# Tuning a minibinder against an archaeal DUF1922 protein

Target, a DUF1922 domain-containing protein from a Candidatus Bathyarchaeota archaeon: MGSTLIIACTRCGGLFLAADGQKTRTCPYCSTRVDVRKAKQVASAKSAFEASEILRDIKSKKGFSRE

Starting binder, 84 residues: MSKEEARKFLIKTAKQAKRDGLLSSREADRLIRFASAFIDSFEDGDFKGKSDEALAAARRAVASGEITENQALVFLDFAIELDN

The target's site combined strands carrying Leu17, Arg25 and Thr26, a loop with Pro28 and Tyr29, and a helical face running from Ala48 to Lys59. The binder's helix 1 met the region around target Thr26, helix 3 faced the helical surface, and helix 4 spanned both.

Every structure and outcome here is a computed prediction, not a lab result. Each design was built on, and compared with, the best one so far, called the reference.

## Design 1

Asp20→Phe + Asp52→Tyr + Arg59→Ala + Glu69→Leu was expected to weaken binding sharply. The model could not place this binder reliably. All four original side chains had made polar contacts: Asp20 with target Thr26, Asp52 with target Arg56, Arg59 with target Glu53, and Glu69 with the backbone of target Ala48. Stripping these charged groups together was probably too much.

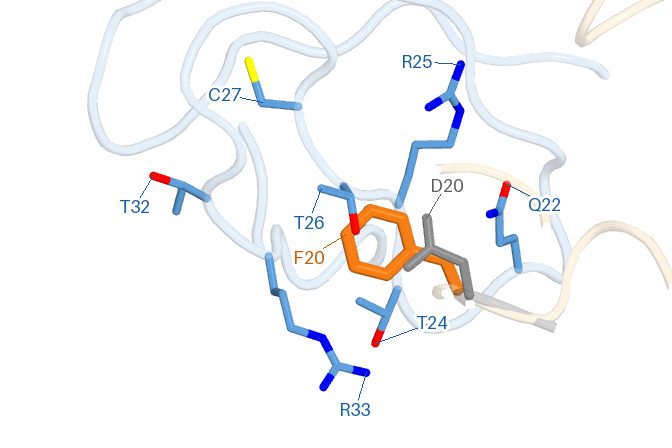
Asp20→Phe laid onto the earlier pose near target Thr24, Arg25 and Thr26, with the old side chain gray, the new one orange and target residues blue. Throughout, dashed lines are the polar contacts of just the one model drawn; the description keeps to bonds found in a majority of the models.

## Design 2

Honestly, the Asp52→Gln + Asn84→Phe mutant looked like a wash in the prediction. Neutral Gln52 gave up the salt bridge to target Arg56, but binder Asp83 formed one instead. At the binder's tail, Phe84 found new packing against target Arg56, Lys59 and Ser60. The gains and losses may have cancelled.

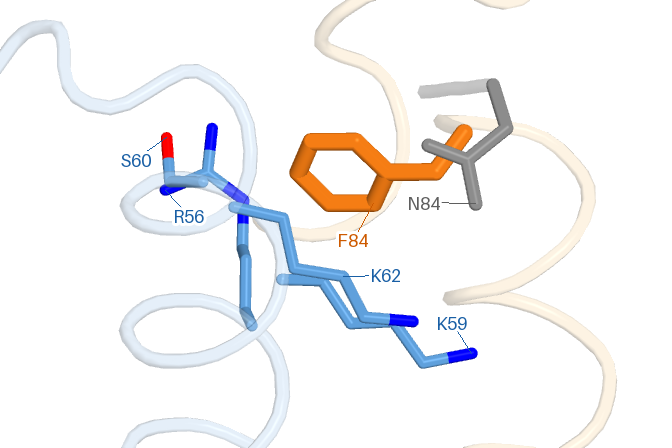
Asn84→Phe beside target Arg56, Lys59 and Ser60.

## Design 3

After Asp20→Glu + Glu69→Asp + Ala72→Lys + Leu73→Asn, the binder was predicted to hold the target far more loosely than the reference did. No dependable binding arrangement emerged. Ala72 had rested on target Phe49, and Leu73 against target Leu17, Ala18 and Ala19. Putting charged or polar groups on those greasy surfaces was plausibly costly, though both acids also changed length.

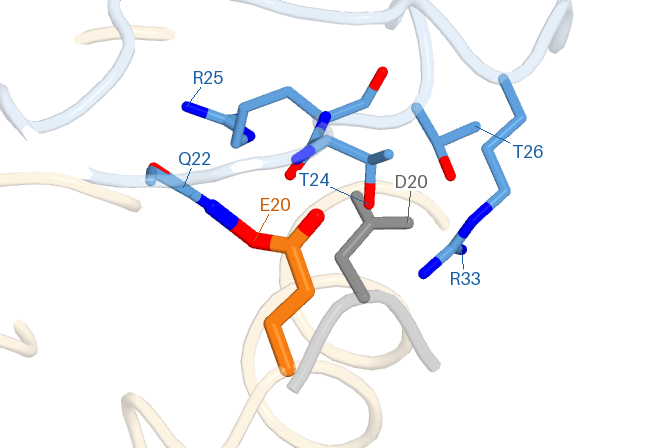
Asp20→Glu near target Thr24, Arg25 and Thr26.

## Design 4

For Asp77→Gln + Ile80→Val, the computed result was a gain in binding, and this design became the reference.

On helix 4, Gln77 kept the hydrogen bond to the backbone of target Leu17, added one to target Tyr29, and reached target Pro28. The old salt bridge from Asp77 to target Arg25 vanished, but binder Asp20 took over that partner. The smaller Val80 still touched target Ser52, Leu55 and Arg56. A longer, neutral amide may suit this partly hydrophobic spot better than an acid, although neither mutation was tried alone.

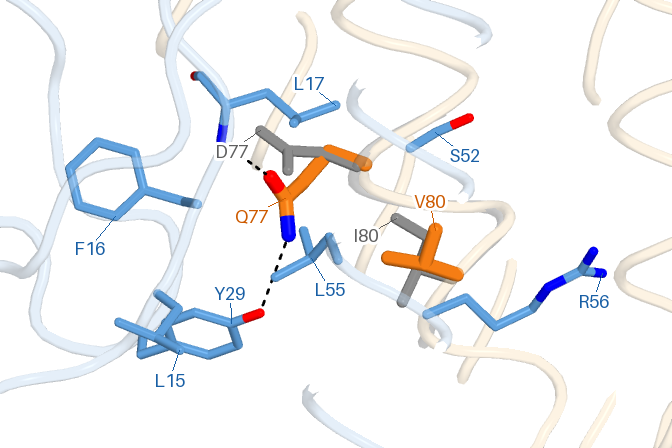
Asp77→Gln + Ile80→Val among target Phe16, Leu17, Tyr29, Ser52, Leu55 and Arg56.

## Design 5

Leu55→Glu + Arg59→Trp, both on helix 3, had a neutral influence on predicted binding. Binder Leu55 had only grazed the target. Glu55 formed a salt bridge with target Arg56 but also sat near the like-charged target Glu53. Trp59 kept the packing on target Phe49 while giving up arginine's bridge to Glu53, so the pair looked like an even trade.

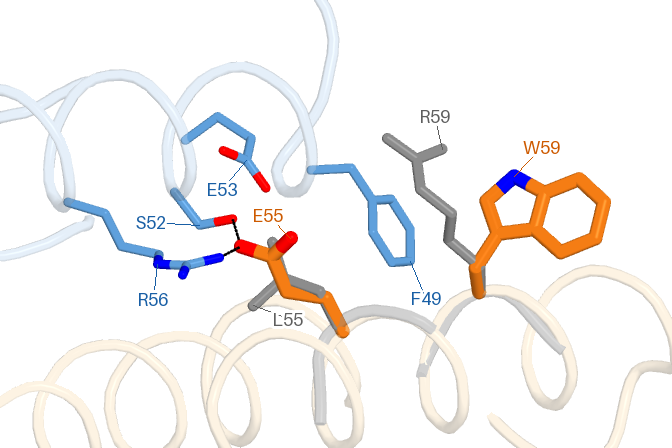
Leu55→Glu + Arg59→Trp facing target Phe49, Glu53 and Arg56.

## Design 6

Gln16→Leu + Ser51→Lys + Leu76→Phe + Val80→Ala made modelled binding much weaker. Ala80 was too short to keep valine's packing, and Lys51 replaced a hydrogen bond to target Arg56 with another positive charge. Leu16 still touched target Thr26.

Phe76 met the same target residues as leucine: Ala48, Phe49 and Ser52. However, binder Ala58 and Val62 came off Phe49, and binder Arg59 lost its salt bridge. The bulky ring may have propped helix 3 away.

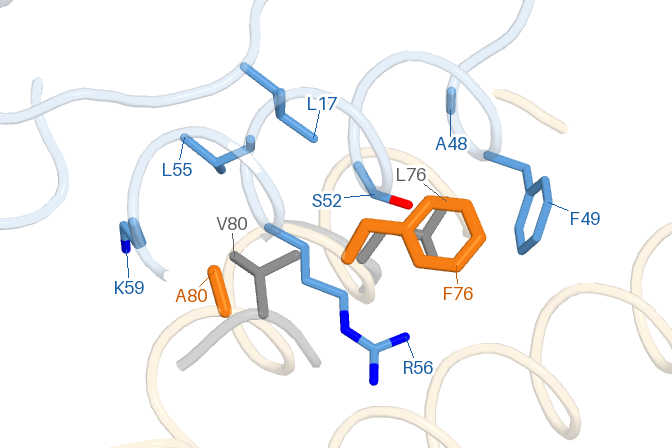
Leu76→Phe + Val80→Ala against target Ala48, Phe49, Ser52 and Leu55.

## Design 7

Leu22→Ile + Leu76→Phe was expected to weaken binding. In the loop after helix 1, Ile22 kept its contact with target Gln22 and added target Arg25. Yet helix 3 again lost the same contacts with target Phe49 and Glu53. Phe76 was the only mutation shared with design 6, making it the likelier cause.

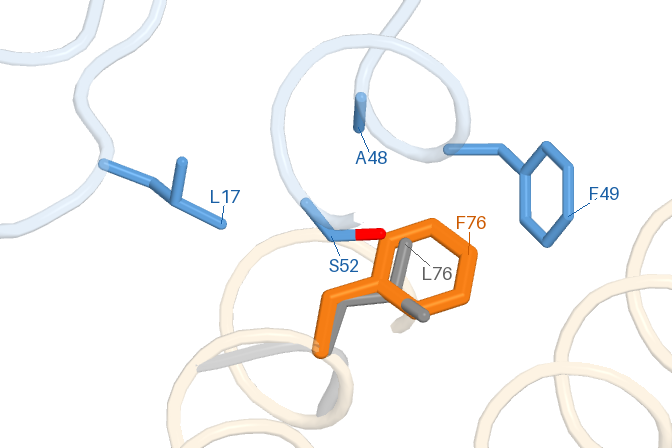
Leu76→Phe beside target Leu17, Ala48, Phe49 and Ser52.

## Design 8

The Gln16→Leu + Leu76→Ile mutant looked like a step backward in the model. Leu16 stayed on target Thr26, while Ile76 kept leucine's partners and added target Leu17. The contacts did not explain the loss. Isoleucine branches close to the backbone and generally suits helices less well, but Leu16 could also have contributed.

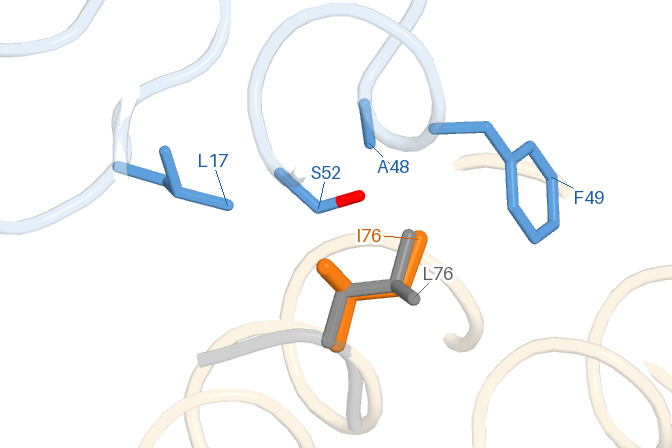
Leu76→Ile among target Leu17, Ala48, Phe49 and Ser52.

## Design 9

After Gln16→Phe + Leu55→Met + Gln77→Asn + Glu81→Asp, the binder was predicted to hold on about as tightly as the reference. Phe16 spread from target Thr26 onto Pro28 and Ser31, and Met55 settled against target Ser52 and Arg56. The shorter Asn77 kept the backbone hydrogen bond to target Leu17 but lost the one to Tyr29. Asp81 preserved glutamate's links to target Tyr29 and Lys59. Extra packing may have offset the shorter reach at position 77.

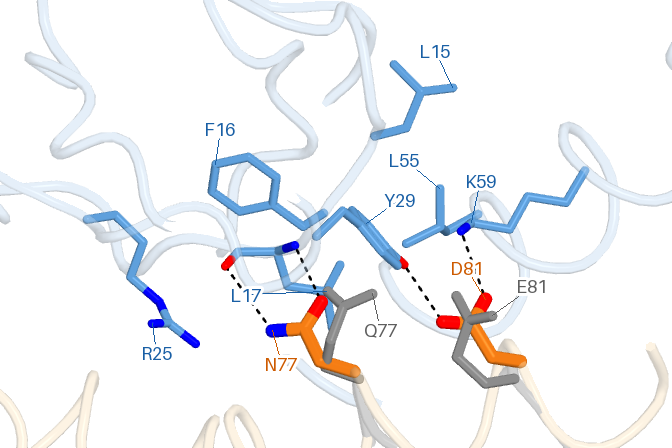
Gln77→Asn + Glu81→Asp near target Leu17, Tyr29 and Lys59.

## Design 10

For Ala72→Glu + Leu76→Met, the computed result was a loss in binding. Ala72 had only brushed target Phe49, whereas Glu72 laid an acid against nonpolar target Ala48. Met76 kept leucine's neighbours, but helix 3 lost its hold on target Phe49 and Glu53, as in designs 6 and 7. Methionine's length may have disturbed the fit, though Glu72 could not be ruled out.

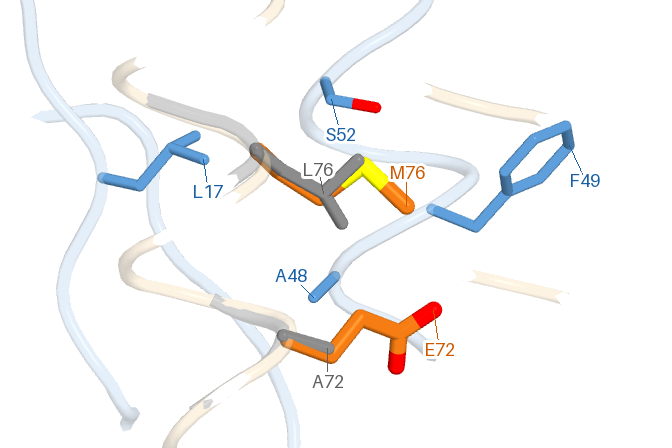
Ala72→Glu + Leu76→Met by target Ala48, Phe49 and Ser52.

## Design 11

Lys12→Arg + Gly45→Asp + Phe47→Leu + Leu55→Met favored binding in the prediction, and all four were carried into the new reference.

Met55 turned a glancing contact into packing on target Ser52 and Arg56, and Arg12 kept lysine's hydrogen bond to the backbone of target Pro28. Loop residues 45 and 47 had no lasting contact with the target before or after, so any effect was presumably indirect. Flexible Met55 offered the most visible explanation, but it had also appeared in the neutral design 9 and could not be credited alone.

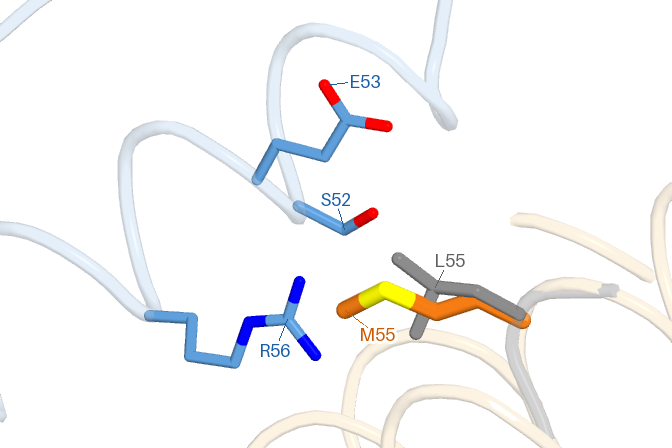
Leu55→Met against target Ser52, Glu53 and Arg56.

## Design 12

Leu22→Phe + Lys50→Arg made modelled binding no different. The larger Phe22 reached target Ala19 as well as Gln22, while nearby binder Asp20 lost its salt bridge to target Arg25, perhaps cancelling the benefit. Neither residue at binder position 50 engaged the target steadily.

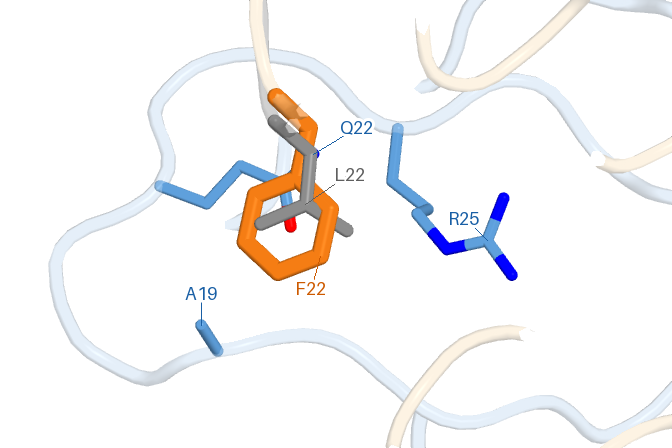
Leu22→Phe near target Ala19, Gln22 and Arg25.

## Design 13

Leu22→Tyr + Ala58→Leu + Leu76→Phe + Asp83→Ala was expected to weaken binding greatly. Tyr22 packed much as Phe22 had, and Ala83 still touched target Arg56. On helix 3, however, Leu58 lost alanine's contact with target Phe49, Val62 also came away, and Arg59's salt bridge broke. Enlarging two binder residues around the same target ring probably overcrowded it.

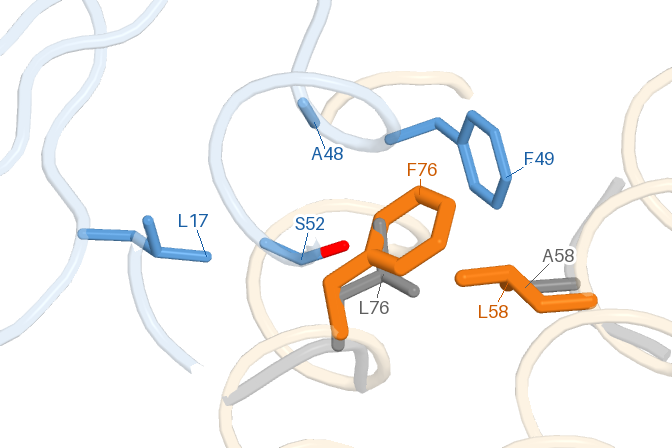
Ala58→Leu + Leu76→Phe around target Ala48, Phe49 and Ser52.

## Design 14

The Arg12→Val + Leu73→Tyr + Leu76→Phe + Glu81→Ala mutant looked like a big step backward in the model. Val12 could not hydrogen-bond to target Pro28, and Ala81 gave up target Tyr29 and Lys59. Tyr73 gained a hydrogen bond to target Thr4 but left Leu17 and Ala18. With Phe76 present, binder Ala58 again lost target Phe49. Missing polar anchors and extra central bulk could both have hurt.

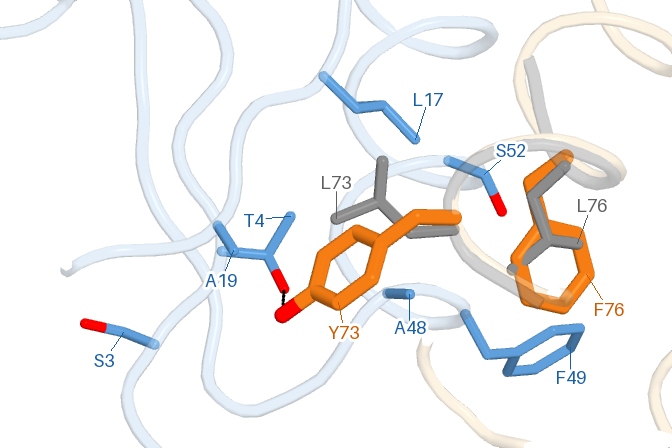
Leu73→Tyr + Leu76→Phe near target Thr4, Leu17, Ala48 and Phe49.

## Design 15

After Gln16→Tyr + Arg59→Ile + Leu73→Met + Glu81→Ile, the binder was predicted to hold the target more loosely. Tyr16 added packing on target Pro28 and Ser31, and Met73 kept leucine's partners while adding target Thr4. But Ile59 lost the salt bridge to target Glu53, and Ile81 lost the polar links to target Tyr29 and Lys59. More hydrophobic contact apparently did not make up for them.

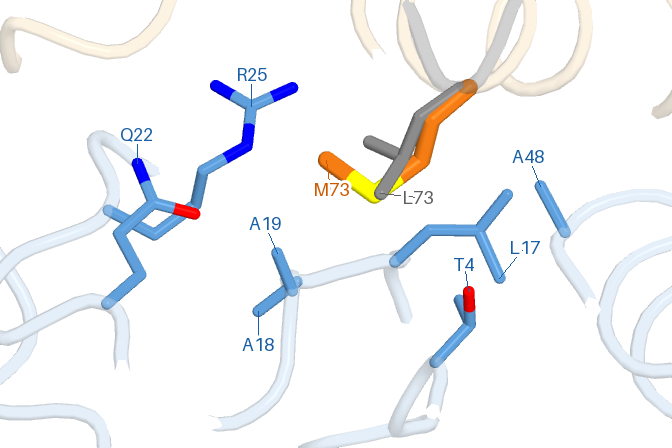
Leu73→Met against target Thr4, Leu17, Ala18, Ala19 and Ala48.

## Design 16

For Leu73→Tyr + Leu76→Val, the computed result was a large loss in binding. Tyr73 hydrogen-bonded to target Thr4 and the backbone of Ser3, again abandoning Leu17 and Ala18. The shorter Val76 no longer reached target Ala48. New hydrogen bonds seemed a poor exchange for snug packing at the centre.

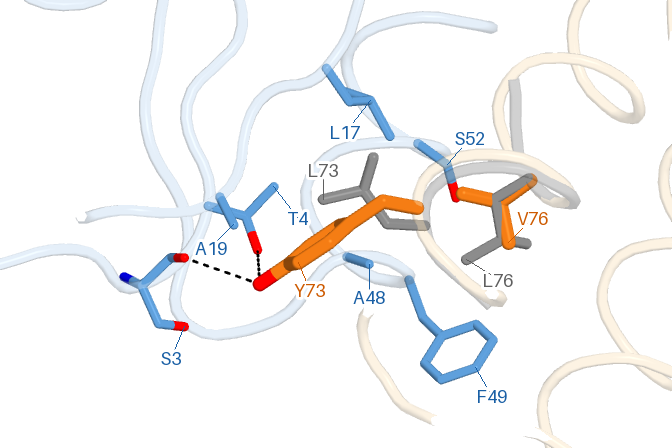
Leu73→Tyr + Leu76→Val near target Ser3, Thr4, Leu17, Ala48 and Phe49.

## Design 17

Ser51→Asp + Leu73→Ile had a neutral influence on predicted binding. Asp51 turned serine's hydrogen bond with target Arg56 into a salt bridge. Ile73 traded target Ala18 and Ala48 for Thr4, while binder Glu69 picked up Ala48. Unlike tyrosine, isoleucine stayed on target Leu17, which may be why it was tolerated.

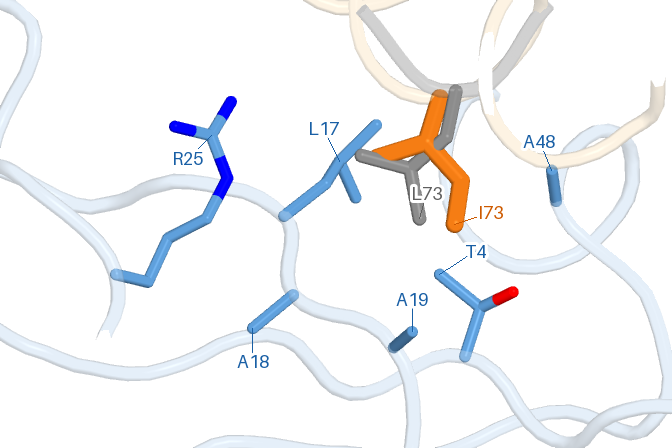
Leu73→Ile beside target Thr4, Leu17 and Ala19.

## Design 18

Arg19→Lys + Met55→Leu + Ala58→Leu + Glu81→Asp made modelled binding weaker. Lys19 let go of target Arg33, removing both packing and a like-charge encounter. Asp81 kept glutamate's contacts, and Leu58 stayed on target Phe49. Binder Leu55 once more only skimmed the surface, and binder Leu73 lost target Ala48. Undoing Met55 or enlarging position 58 could have explained the decline.

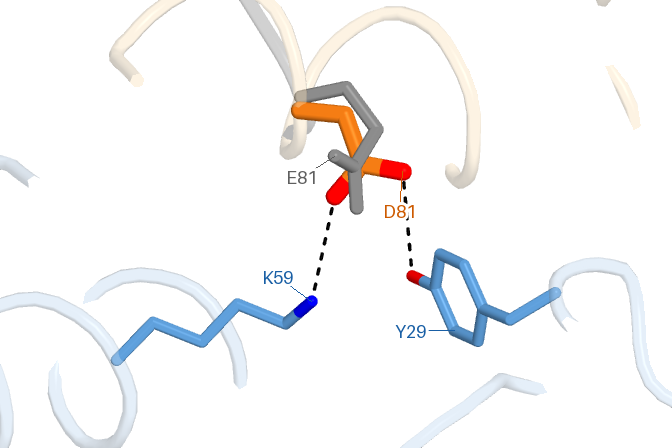
Glu81→Asp with target Tyr29 and Lys59.

## Design 19

Asp20→Glu + Leu22→Ala was expected to weaken binding. Glu20 kept the hydrogen bonds to target Thr26 and added one to target Gln22, but lost the packing on Thr24 and the salt bridge to Arg25. Ala22 hardly reached Gln22. The longer acid may have fitted this strand less neatly, while the smaller loop residue covered less surface.

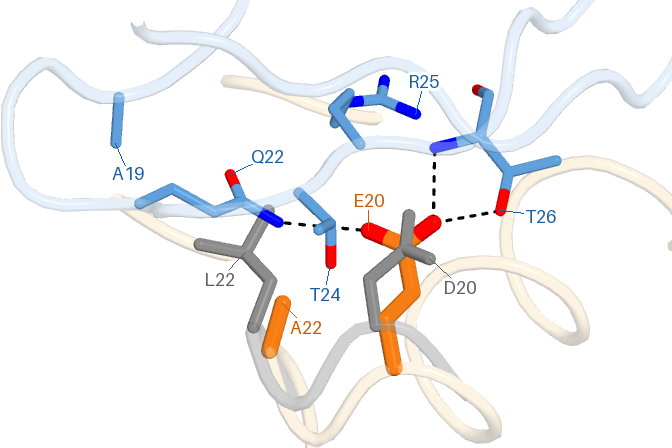
Asp20→Glu + Leu22→Ala along target Gln22, Thr24, Arg25 and Thr26.

## The best design

Design 11 finished on top, with a confidently modelled interface and far better predicted binding than the start. It carried Lys12→Arg + Gly45→Asp + Phe47→Leu + Leu55→Met + Asp77→Gln + Ile80→Val.

Final sequence: MSKEEARKFLIRTAKQAKRDGLLSSREADRLIRFASAFIDSFEDDDLKGKSDEAMAAARRAVASGEITENQALVFLQFAVELDN

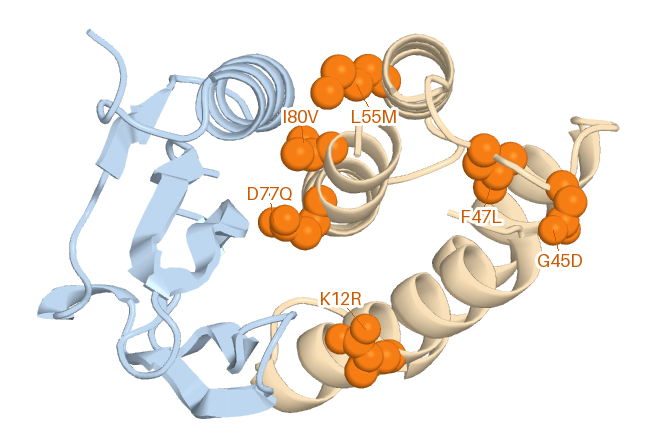
The final complex, with the target pale blue, the binder pale orange and side chains that differ from the start as orange spheres.

## What this target wants

The predictions favor a closely fitted, aliphatic centre on binder helix 4. Leu76 belongs against target Ala48, Phe49 and Ser52: every design replacing it, whether with Phe, Met, Ile or Val, fared worse, though always alongside other mutations. Position 73 suits leucine or isoleucine on target Leu17, and valine suffices at 80. On helix 3, small Ala58 and Val62 sit against target Phe49, with Met55 reaching target Ser52 and Arg56.

Around that centre, the predictions favor polar side chains of suitable reach. Binder Asp20 pairs with target Arg25 and Thr26, and Gln77 links the target's Leu17 backbone to Tyr29. An acid at binder position 81 serves target Tyr29 and Lys59, while arginine or lysine at 12 reaches the target's Pro28 backbone. Binder Asp52 and Arg59 complement target Arg56 and Glu53, although each was replaceable when another salt bridge formed.

The models argue against aromatic rings at binder positions 73 and 76, extra bulk at 58, charge at 72, and removing several polar anchors at once. Larger side chains were tolerated at 16, 22 and 84, but those designs brought no predicted gain.